Target, a bacterial ArsR family transcriptional regulator: MSSLSDDRLAACFKAFAHPARLAILRELADNDRRCCGDIVGMLPLAQSTVSQHLHILREAGLIRGEIDGRRSCYCLDGEAVRAFMEGSAALFALLGETEEKCATGPAPVASAGASATAGLEVAEAGR

Starting binder: PSRLERRFAGLLRQFDELRAEPEPNPFRAAYVLGLMKGIYLLARRLADRSGDPEDARGAESMRRAVIEARRQLDEIAARNARRRRARQ

Co-folded model of the target and the binder:
Amino acid sequence: MSSLSDDRLAACFKAFAHPARLAILRELADNDRRCCGDIVGMLPLAQSTVSQHLHILREAGLIRGEIDGRRSCYCLDGEAVRAFMEGSAALFALLGETEEKCATGPAPVASAGASATAGLEVAEAGR
Amino acid sequence: PSRLERRFAGLLRQFDELRAEPEPNPFRAAYVLGLMKGIYLLARRLADRSGDPEDARGAESMRRAVIEARRQLDEIAARNARRRRARQ
Repeated sequence: MSSLSDDRLAACFKAFAHPARLAILRELADNDRRCCGDIVGMLPLAQSTVSQHLHILREAGLIRGEIDGRRSCYCLDGEAVRAFMEGSAALFALLGETEEKCATGPAPVASAGASATAGLEVAEAGR
Repeated sequence: PSRLERRFAGLLRQFDELRAEPEPNPFRAAYVLGLMKGIYLLARRLADRSGDPEDARGAESMRRAVIEARRQLDEIAARNARRRRARQ
């Protein structure tokens, strides 16, 4: 039963951890491929910044680059994306089955807890 | 059946429905397979802790289903790759 190692899964998560890279990945998910000029036109970022983000995604193995004439074009690496979807879903399914296990109860510190003088948690719970 | 067994059975049904579509989407199938795997791994850990043979049998049944679903996903992905090449 093979899947991404934790090291590879973590590297994929690191590659996702930027708003511009999330936007690039959404664009590539909507279309089979995009060339760099297309991506630059869709983001409020300089071309050199977009190129840096594409390099990061490619180094993580999430996208593949190809030459189309004089243009650099990119598409999602289907095998890598599927492997990441499988690995991250396994983690999220595990987390989704979490039951409260910490037995610390209401926090006893002055700003929190069930103490009658610690009304901040009541205000934080909203209305 | 236990809560984890019910969750797993629902996910397996969802996986089988995705596989039965005219053009199965391997990305959606990979996501559901991942969810199945996560439930199995939790069930295995709980069975190891309890030592209950019934829990162990349930986890083993899940393991076998995950292995088979992996095979089926690989077949879907290979079929879709052939279709993309033929579109040239």

All structures here are predictions, and whether a mutation strengthens, weakens or maintains binding is assessed by computation rather than by experiment.

## Variant 1: Ala30→Trp

Ala30→Trp, in the binder's second helix, is expected to reduce affinity sharply. The original alanine rests against target Arg82, and with tryptophan the binder has no reliable placement on the target. The space that holds a methyl group is probably too shallow for an indole ring. The starting design remains the baseline, the best design so far, on which each new variant is built and against which it is judged.

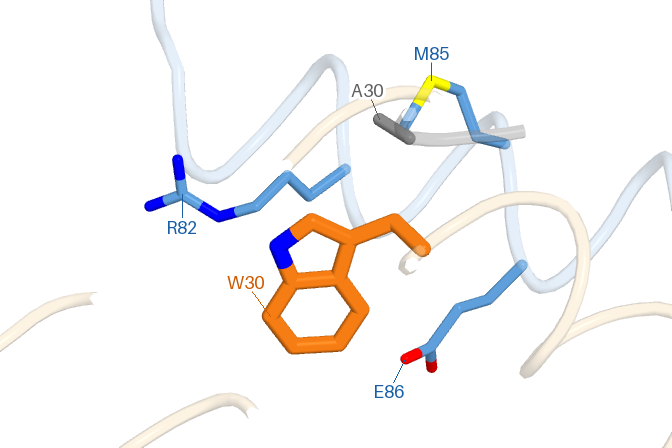
Ala30→Trp beside target Arg82, Met85 and Glu86, with the old side chain in gray, the new one in orange and the target's residues in blue. These views use one predicted model apiece and draw its polar contacts as dashes; the text counts only contacts that most of the models share.

## Variant 2: Ala77→Val

With Ala77→Val in the binder's third helix, computed binding goes up. Alanine only grazes target Arg82, whereas valine settles against it. The added methyl groups plausibly fill a gap beside the arginine, whose long side chain offers nonpolar surface as well as charge. Binder Tyr40 loses its contact with target Met1, apparently an affordable loss. Val77 joins the baseline.

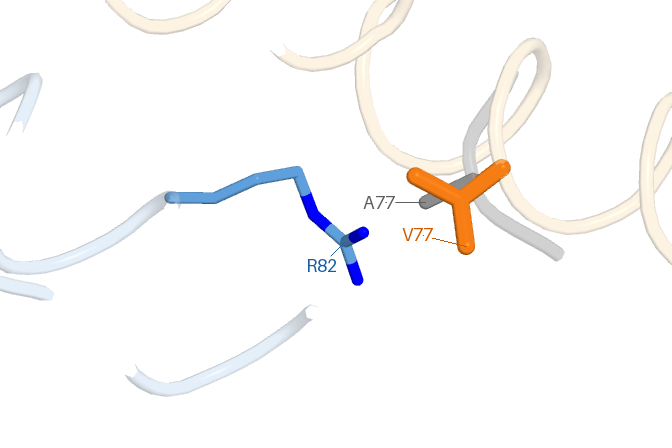
Ala77→Val next to target Arg82.

## Variant 3: Leu41→Glu

Leu41→Glu, in the binder's second helix, is expected to enhance affinity. Neither residue keeps a consistent contact with the target, so the contacts do not explain the gain. A charged side chain may simply suit this position better than a greasy one if it faces solvent. Glu41 is carried forward.

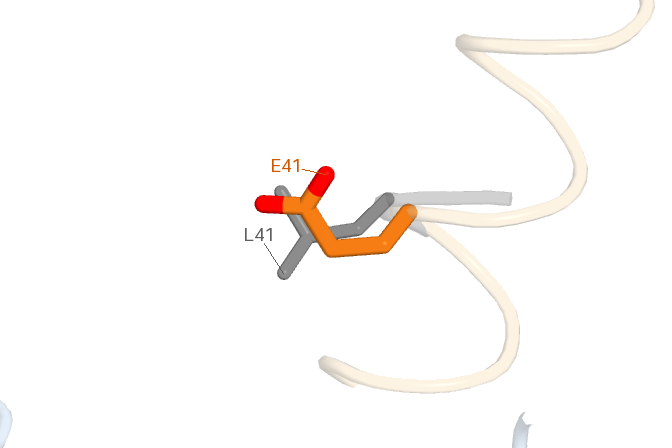
Leu41→Glu, with no target residue near enough to be shown.

## Variant 4: Gly38→Met

Computed binding goes down steeply with Gly38→Met in the binder's second helix. The glycine lies just within reach of Ala90, Ala93 and Leu94 on the target helix, and the methionine variant yields no dependable model of the complex. Although these nonpolar neighbours would suit methionine chemically, the helices probably run too close together to admit it. Gly38 stays.

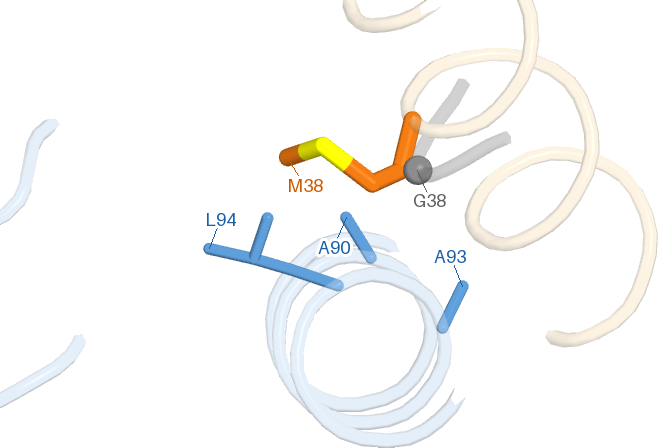
Gly38→Met opposite target Ala90, Ala93 and Leu94.

## Variant 5: Val66→Ile

Val66→Ile, in the binder's third helix, leaves computed binding about the same. Valine touches target Met1, while the slightly larger isoleucine has no lasting partner on the target. Met1 sits in a loop at the very start of the chain, and the result suggests that this contact contributes little. The baseline keeps Val66.

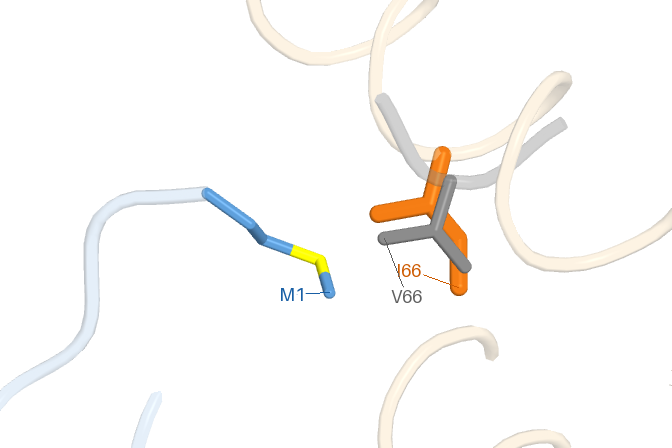
Val66→Ile near target Met1.

## Variant 6: Lys37→Arg

Predicted affinity is essentially unchanged by Lys37→Arg in the binder's second helix. Lysine lies against target Met1 and Glu86 and forms a salt bridge with the latter. Arginine preserves both the packing and the salt bridge at Glu86 but lets go of Met1. Either positive side chain seems able to serve the glutamate, and Lys37 is retained.

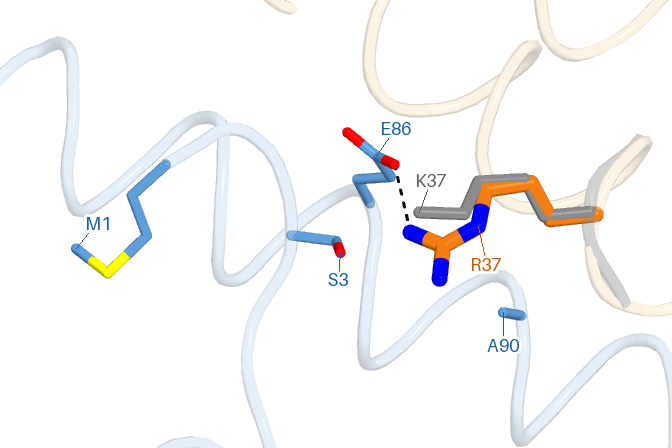
Lys37→Arg among target Met1, Ser3, Glu86 and Ala90.

## Variant 7: Gly34→Tyr

Gly34→Tyr, in the binder's second helix, is expected to reduce affinity greatly. The glycine makes a backbone-to-backbone hydrogen bond with target Ala90, a sign of how closely the two chains approach here. With tyrosine, the binding arrangement becomes uncertain. Glycine has only a hydrogen where other residues carry a side chain, so a ring probably collides with the target helix. The mutation is dropped.

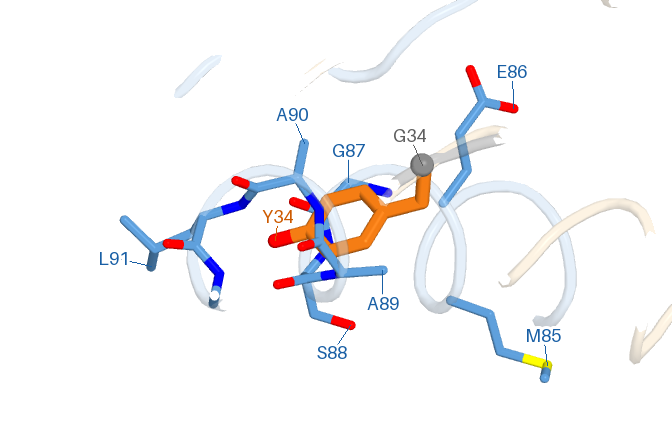
Gly34→Tyr, superimposed on the baseline's pose, with the target stretch from Met85 to Phe92.

## Variant 8: Leu35→Val, Arg49→Trp, Val77→Gln

When the binder takes Leu35→Val and Arg49→Trp in its second helix and Val77→Gln in its third, computed binding goes down by a large margin. In the baseline, Leu35 covers target Ala89 and Ala93, Val77 leans on target Arg82, and Arg49 has no regular target contact. The variant cannot be placed with confidence, so its new contacts are unknown. A shorter, branched residue at 35 could leave the alanines uncovered, and glutamine could spoil the nonpolar contact at 77, but the effects cannot be separated. None of these mutations is kept.

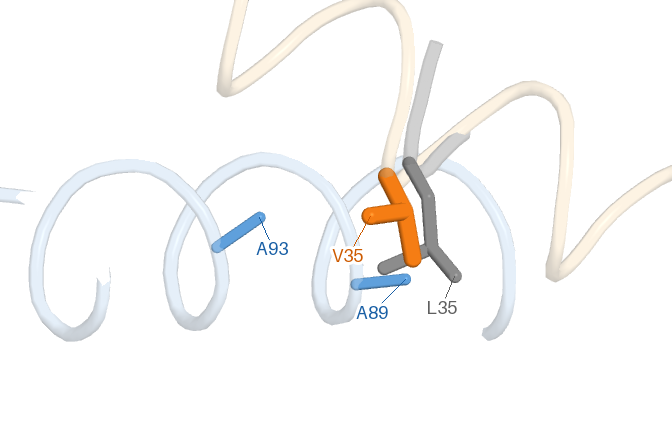
Leu35→Val facing target Ala89 and Ala93.

## Variant 9: Phe27→Gln, Val66→Met, Arg70→His

Phe27→Gln in the binder's second helix, together with Val66→Met and Arg70→His in the third, is expected to reduce affinity. Phe27 spreads across target Gly78, Val81, Arg82 and Met85. Glutamine stays against Val81 and Arg82 and hydrogen-bonds to the Gly78 backbone, but gives up Met85. Met66 does not hold valine's contact with target Met1, and His70 meets target Glu86 through packing and a hydrogen bond in place of arginine's salt bridge.

Binder Lys37 also leaves Glu86, losing its own salt bridge and touching target Ala90, while binder Tyr31 picks up Met85. Reduced aromatic packing and lost charge pairing could both contribute, though no single mutation can be blamed. The baseline is unchanged.

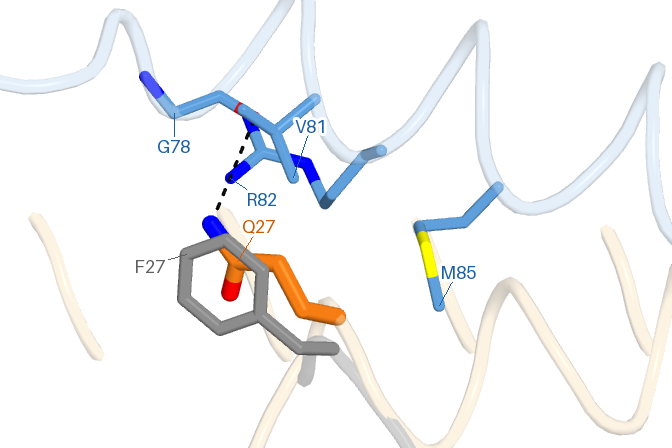
Phe27→Gln with target Gly78, Val81, Arg82 and Met85.

## Variant 10: Phe27→Tyr

Computed binding holds about level with Phe27→Tyr in the binder. Tyrosine covers the same target residues as phenylalanine: Gly78, Val81, Arg82 and Met85. The shared ring appears to do the work, with the hydroxyl adding nothing evident in this sequence. The baseline continues with Phe27.

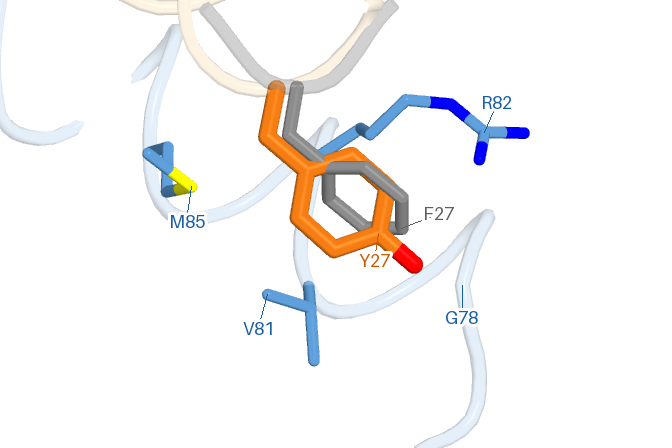
Phe27→Tyr against target Gly78, Val81, Arg82 and Met85.

## Variant 11: Gly34→Phe

A large drop in computed binding follows Gly34→Phe in the binder. The close backbone hydrogen bond between glycine and target Ala90 gives way to a complex with no well-defined arrangement. Since phenylalanine fares like tyrosine here, the likely problem is the bulk of the ring rather than the hydroxyl. Glycine is retained.

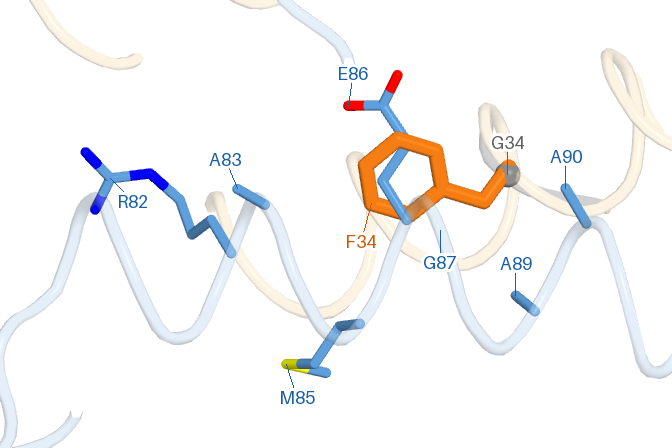
Gly34→Phe, overlaid on the baseline's pose, near target residues including Met85, Glu86, Ala89 and Ala90.

## Variant 12: Pro26→Glu, Tyr31→Phe, Val66→Ile

Combining Pro26→Glu and Tyr31→Phe in the binder's second helix with Val66→Ile in its third is expected to enhance affinity. Glu26 keeps proline's packing against target Arg82 and adds a salt bridge to it. Phe31 holds tyrosine's contact with target Ala89 and also reaches target Met85, a good partner for a nonpolar ring. Ile66 again loses touch with target Met1.

Val66→Ile was neutral alone, which points toward the other two mutations, although neither is tested separately. All three enter the baseline.

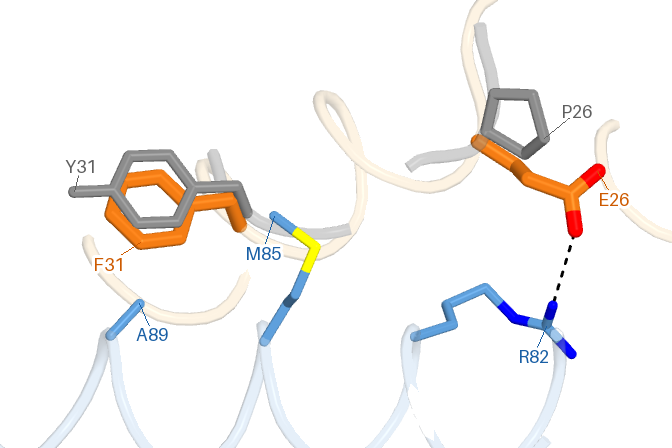
Tyr31→Phe and Pro26→Glu alongside target Arg82, Met85 and Ala89.

## Variant 13: Glu26→Tyr, Gly34→Ile, Leu42→Lys

With Glu26→Tyr, Gly34→Ile and Leu42→Lys, all in the binder's second helix, computed binding goes down heavily. In the baseline, Glu26 pairs with target Arg82, Gly34 hydrogen-bonds to the backbone of target Ala90, and Leu42 rests on target Glu97. No trustworthy placement emerges for the variant. Crowding by Ile34 would agree with the earlier results at that position, but removing the charge at 26 or adding one at 42 may also matter. The set is discarded.

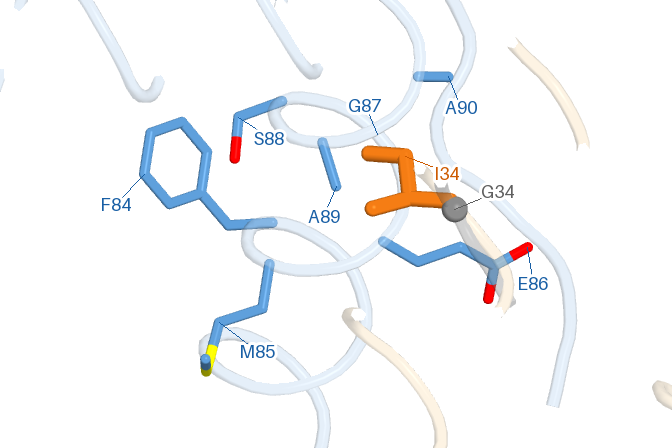
Gly34→Ile, superimposed on the baseline's pose, with target residues Phe84 through Ala90.

## Variant 14: Lys37→Asn

Lys37→Asn in the binder is expected to leave affinity roughly where it is. The short, neutral asparagine gives up lysine's salt bridge with target Glu86 and only brushes target Met1, Glu86 and Ala90. Elsewhere, binder Arg3 gains a hydrogen bond to the backbone of target Glu97 and packing with target Glu99, binder Leu42 reaches target Leu94, and binder Leu4 leaves Glu97. Either the salt bridge is dispensable, perhaps because binder Arg70 also pairs with Glu86, or these shifts offset its loss. Lys37 stays.

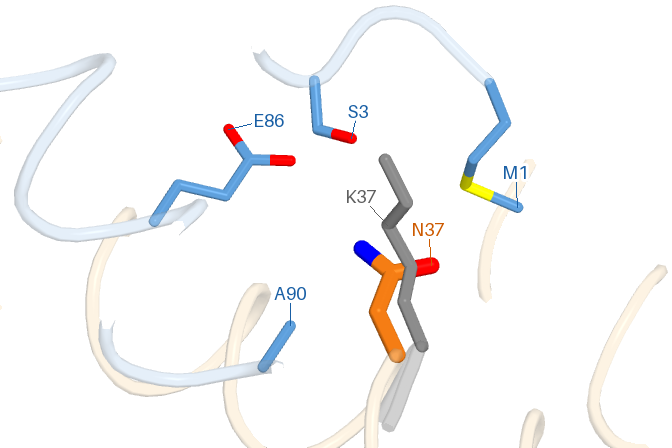
Lys37→Asn among target Met1, Ser3, Glu86 and Ala90.

## Variant 15: Gly34→Trp

Gly34→Trp in the binder sends computed binding far down. The largest side chain now occupies the point where the binder's backbone bonds to that of target Ala90, and the prediction no longer settles on a bound position. As with the other rings, lack of room is the likely cause. The baseline keeps glycine.

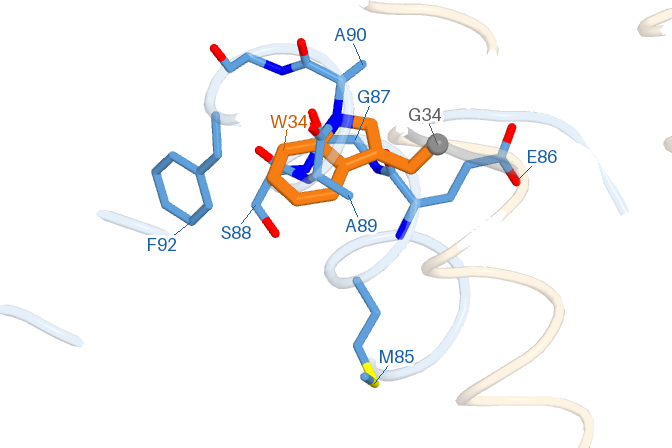
Gly34→Trp, overlaid on the baseline's pose, with target residues Met85 through Phe92.

## Variant 16: Phe27→Tyr

Phe27→Tyr, now made in a binder carrying Glu26, Phe31 and Ile66, is expected to enhance affinity. Tyrosine stays against target Gly78, Arg82 and Met85 but loses Val81. Binder Arg3 gains a hydrogen bond to the backbone of target Glu97 and packing with target Glu99, binder Leu42 meets target Leu94, and binder Leu4 parts from Glu97.

The same distant shifts accompany the neutral result in variant 14, so the contacts do not clearly explain the gain. Because this mutation is neutral in variant 10, its benefit may depend on its new neighbours. Tyr27 joins the baseline.

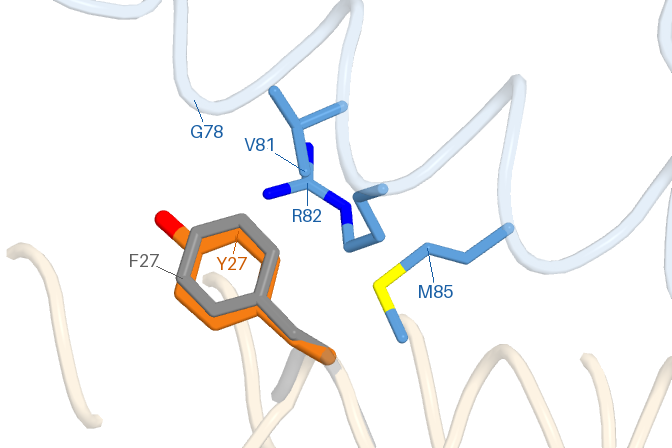
Phe27→Tyr beside target Gly78, Val81, Arg82 and Met85.

## Variant 17: Gly34→Tyr

Repeated on the updated binder, Gly34→Tyr is again expected to reduce affinity severely. Glycine still makes its backbone hydrogen bond with target Ala90, and tyrosine again leaves the complex without a credible arrangement. The mutations adopted since variant 7 seem to have opened no space here. Gly34 is kept.

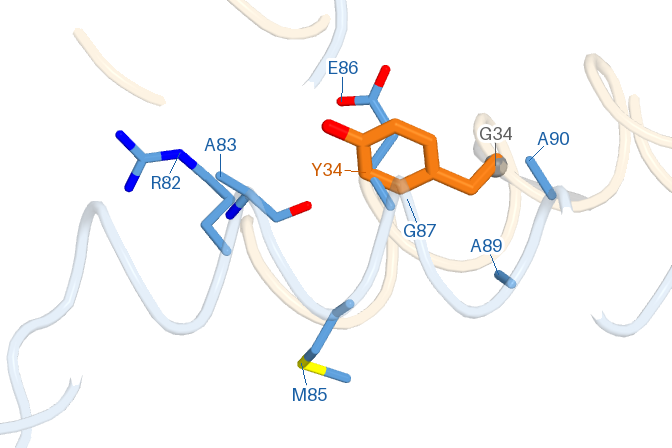
Gly34→Tyr, superimposed on the baseline's pose, near target residues including Arg82, Met85, Glu86 and Ala90.

## Variant 18: Tyr27→Lys

Computed binding goes down sharply with Tyr27→Lys in the binder. Lysine keeps contact with target Arg82 and Met85 and exchanges Gly78 for Val81. Further along, binder Gly34 loses its backbone hydrogen bond with target Ala90, and binder Arg3 no longer lies against target Glu99. A flexible chain is probably a poor substitute for the flat ring, and its positive charge may be repelled by Arg82, unsettling the helix as a whole. Tyr27 remains.

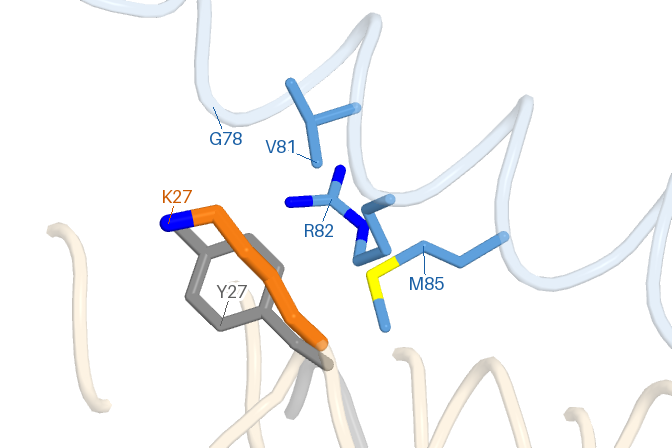
Tyr27→Lys with target Gly78, Val81, Arg82 and Met85.

## Final design

The best design overall is variant 16, which carries Pro26→Glu, Phe27→Tyr, Tyr31→Phe, Leu41→Glu, Val66→Ile and Ala77→Val. Its computed binding is far stronger than that of the starting binder, and its interface is predicted with confidence.

Final binder: PSRLERRFAGLLRQFDELRAEPEPNEYRAAFVLGLMKGIYELARRLADRSGDPEDARGAESMRRAIIEARRQLDEIVARNARRRRARQ

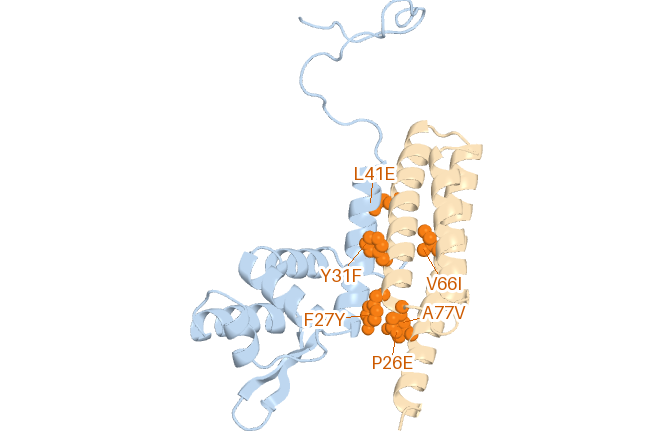
The whole final complex, with the target in pale blue, the binder in pale orange and the side chains that differ from the start as orange spheres.

## What this target wants from a binder

The predictions favor a binder helix lying very close to the target's helical surface from Gly78 to Glu97, with small residues at the centre of the contact: binder Ala30, Gly34 and Gly38. Every variant that enlarges one of them is predicted to bind far more weakly, although only fairly bulky replacements are tried. Around them, nonpolar binder residues cover the target surface, with Phe31 on Met85 and Ala89, Leu35 on Ala89 and Ala93, and Leu42 on Leu94.

Near target Arg82, the predictions favor an aromatic ring at binder position 27, tyrosine in the final context, and valine over alanine at 77. Glutamate at 26 supplies a complementary charge, though its benefit is seen only in combination. The target's acidic residues are met by basic ones, Glu86 by binder Lys37 and Arg70, Glu97 by Arg3 and Arg7, and Glu99 by Arg3. Of these, only position 37 is varied alone, and it tolerates both arginine and asparagine. Binder position 66 accepts valine or isoleucine, its contact with target Met1 coming and going, and glutamate is favored over leucine at 41 without any consistent target contact.

The changes the predictions most clearly disfavor are bulk at binder positions 30, 34 and 38, and a positively charged lysine in place of the ring at 27.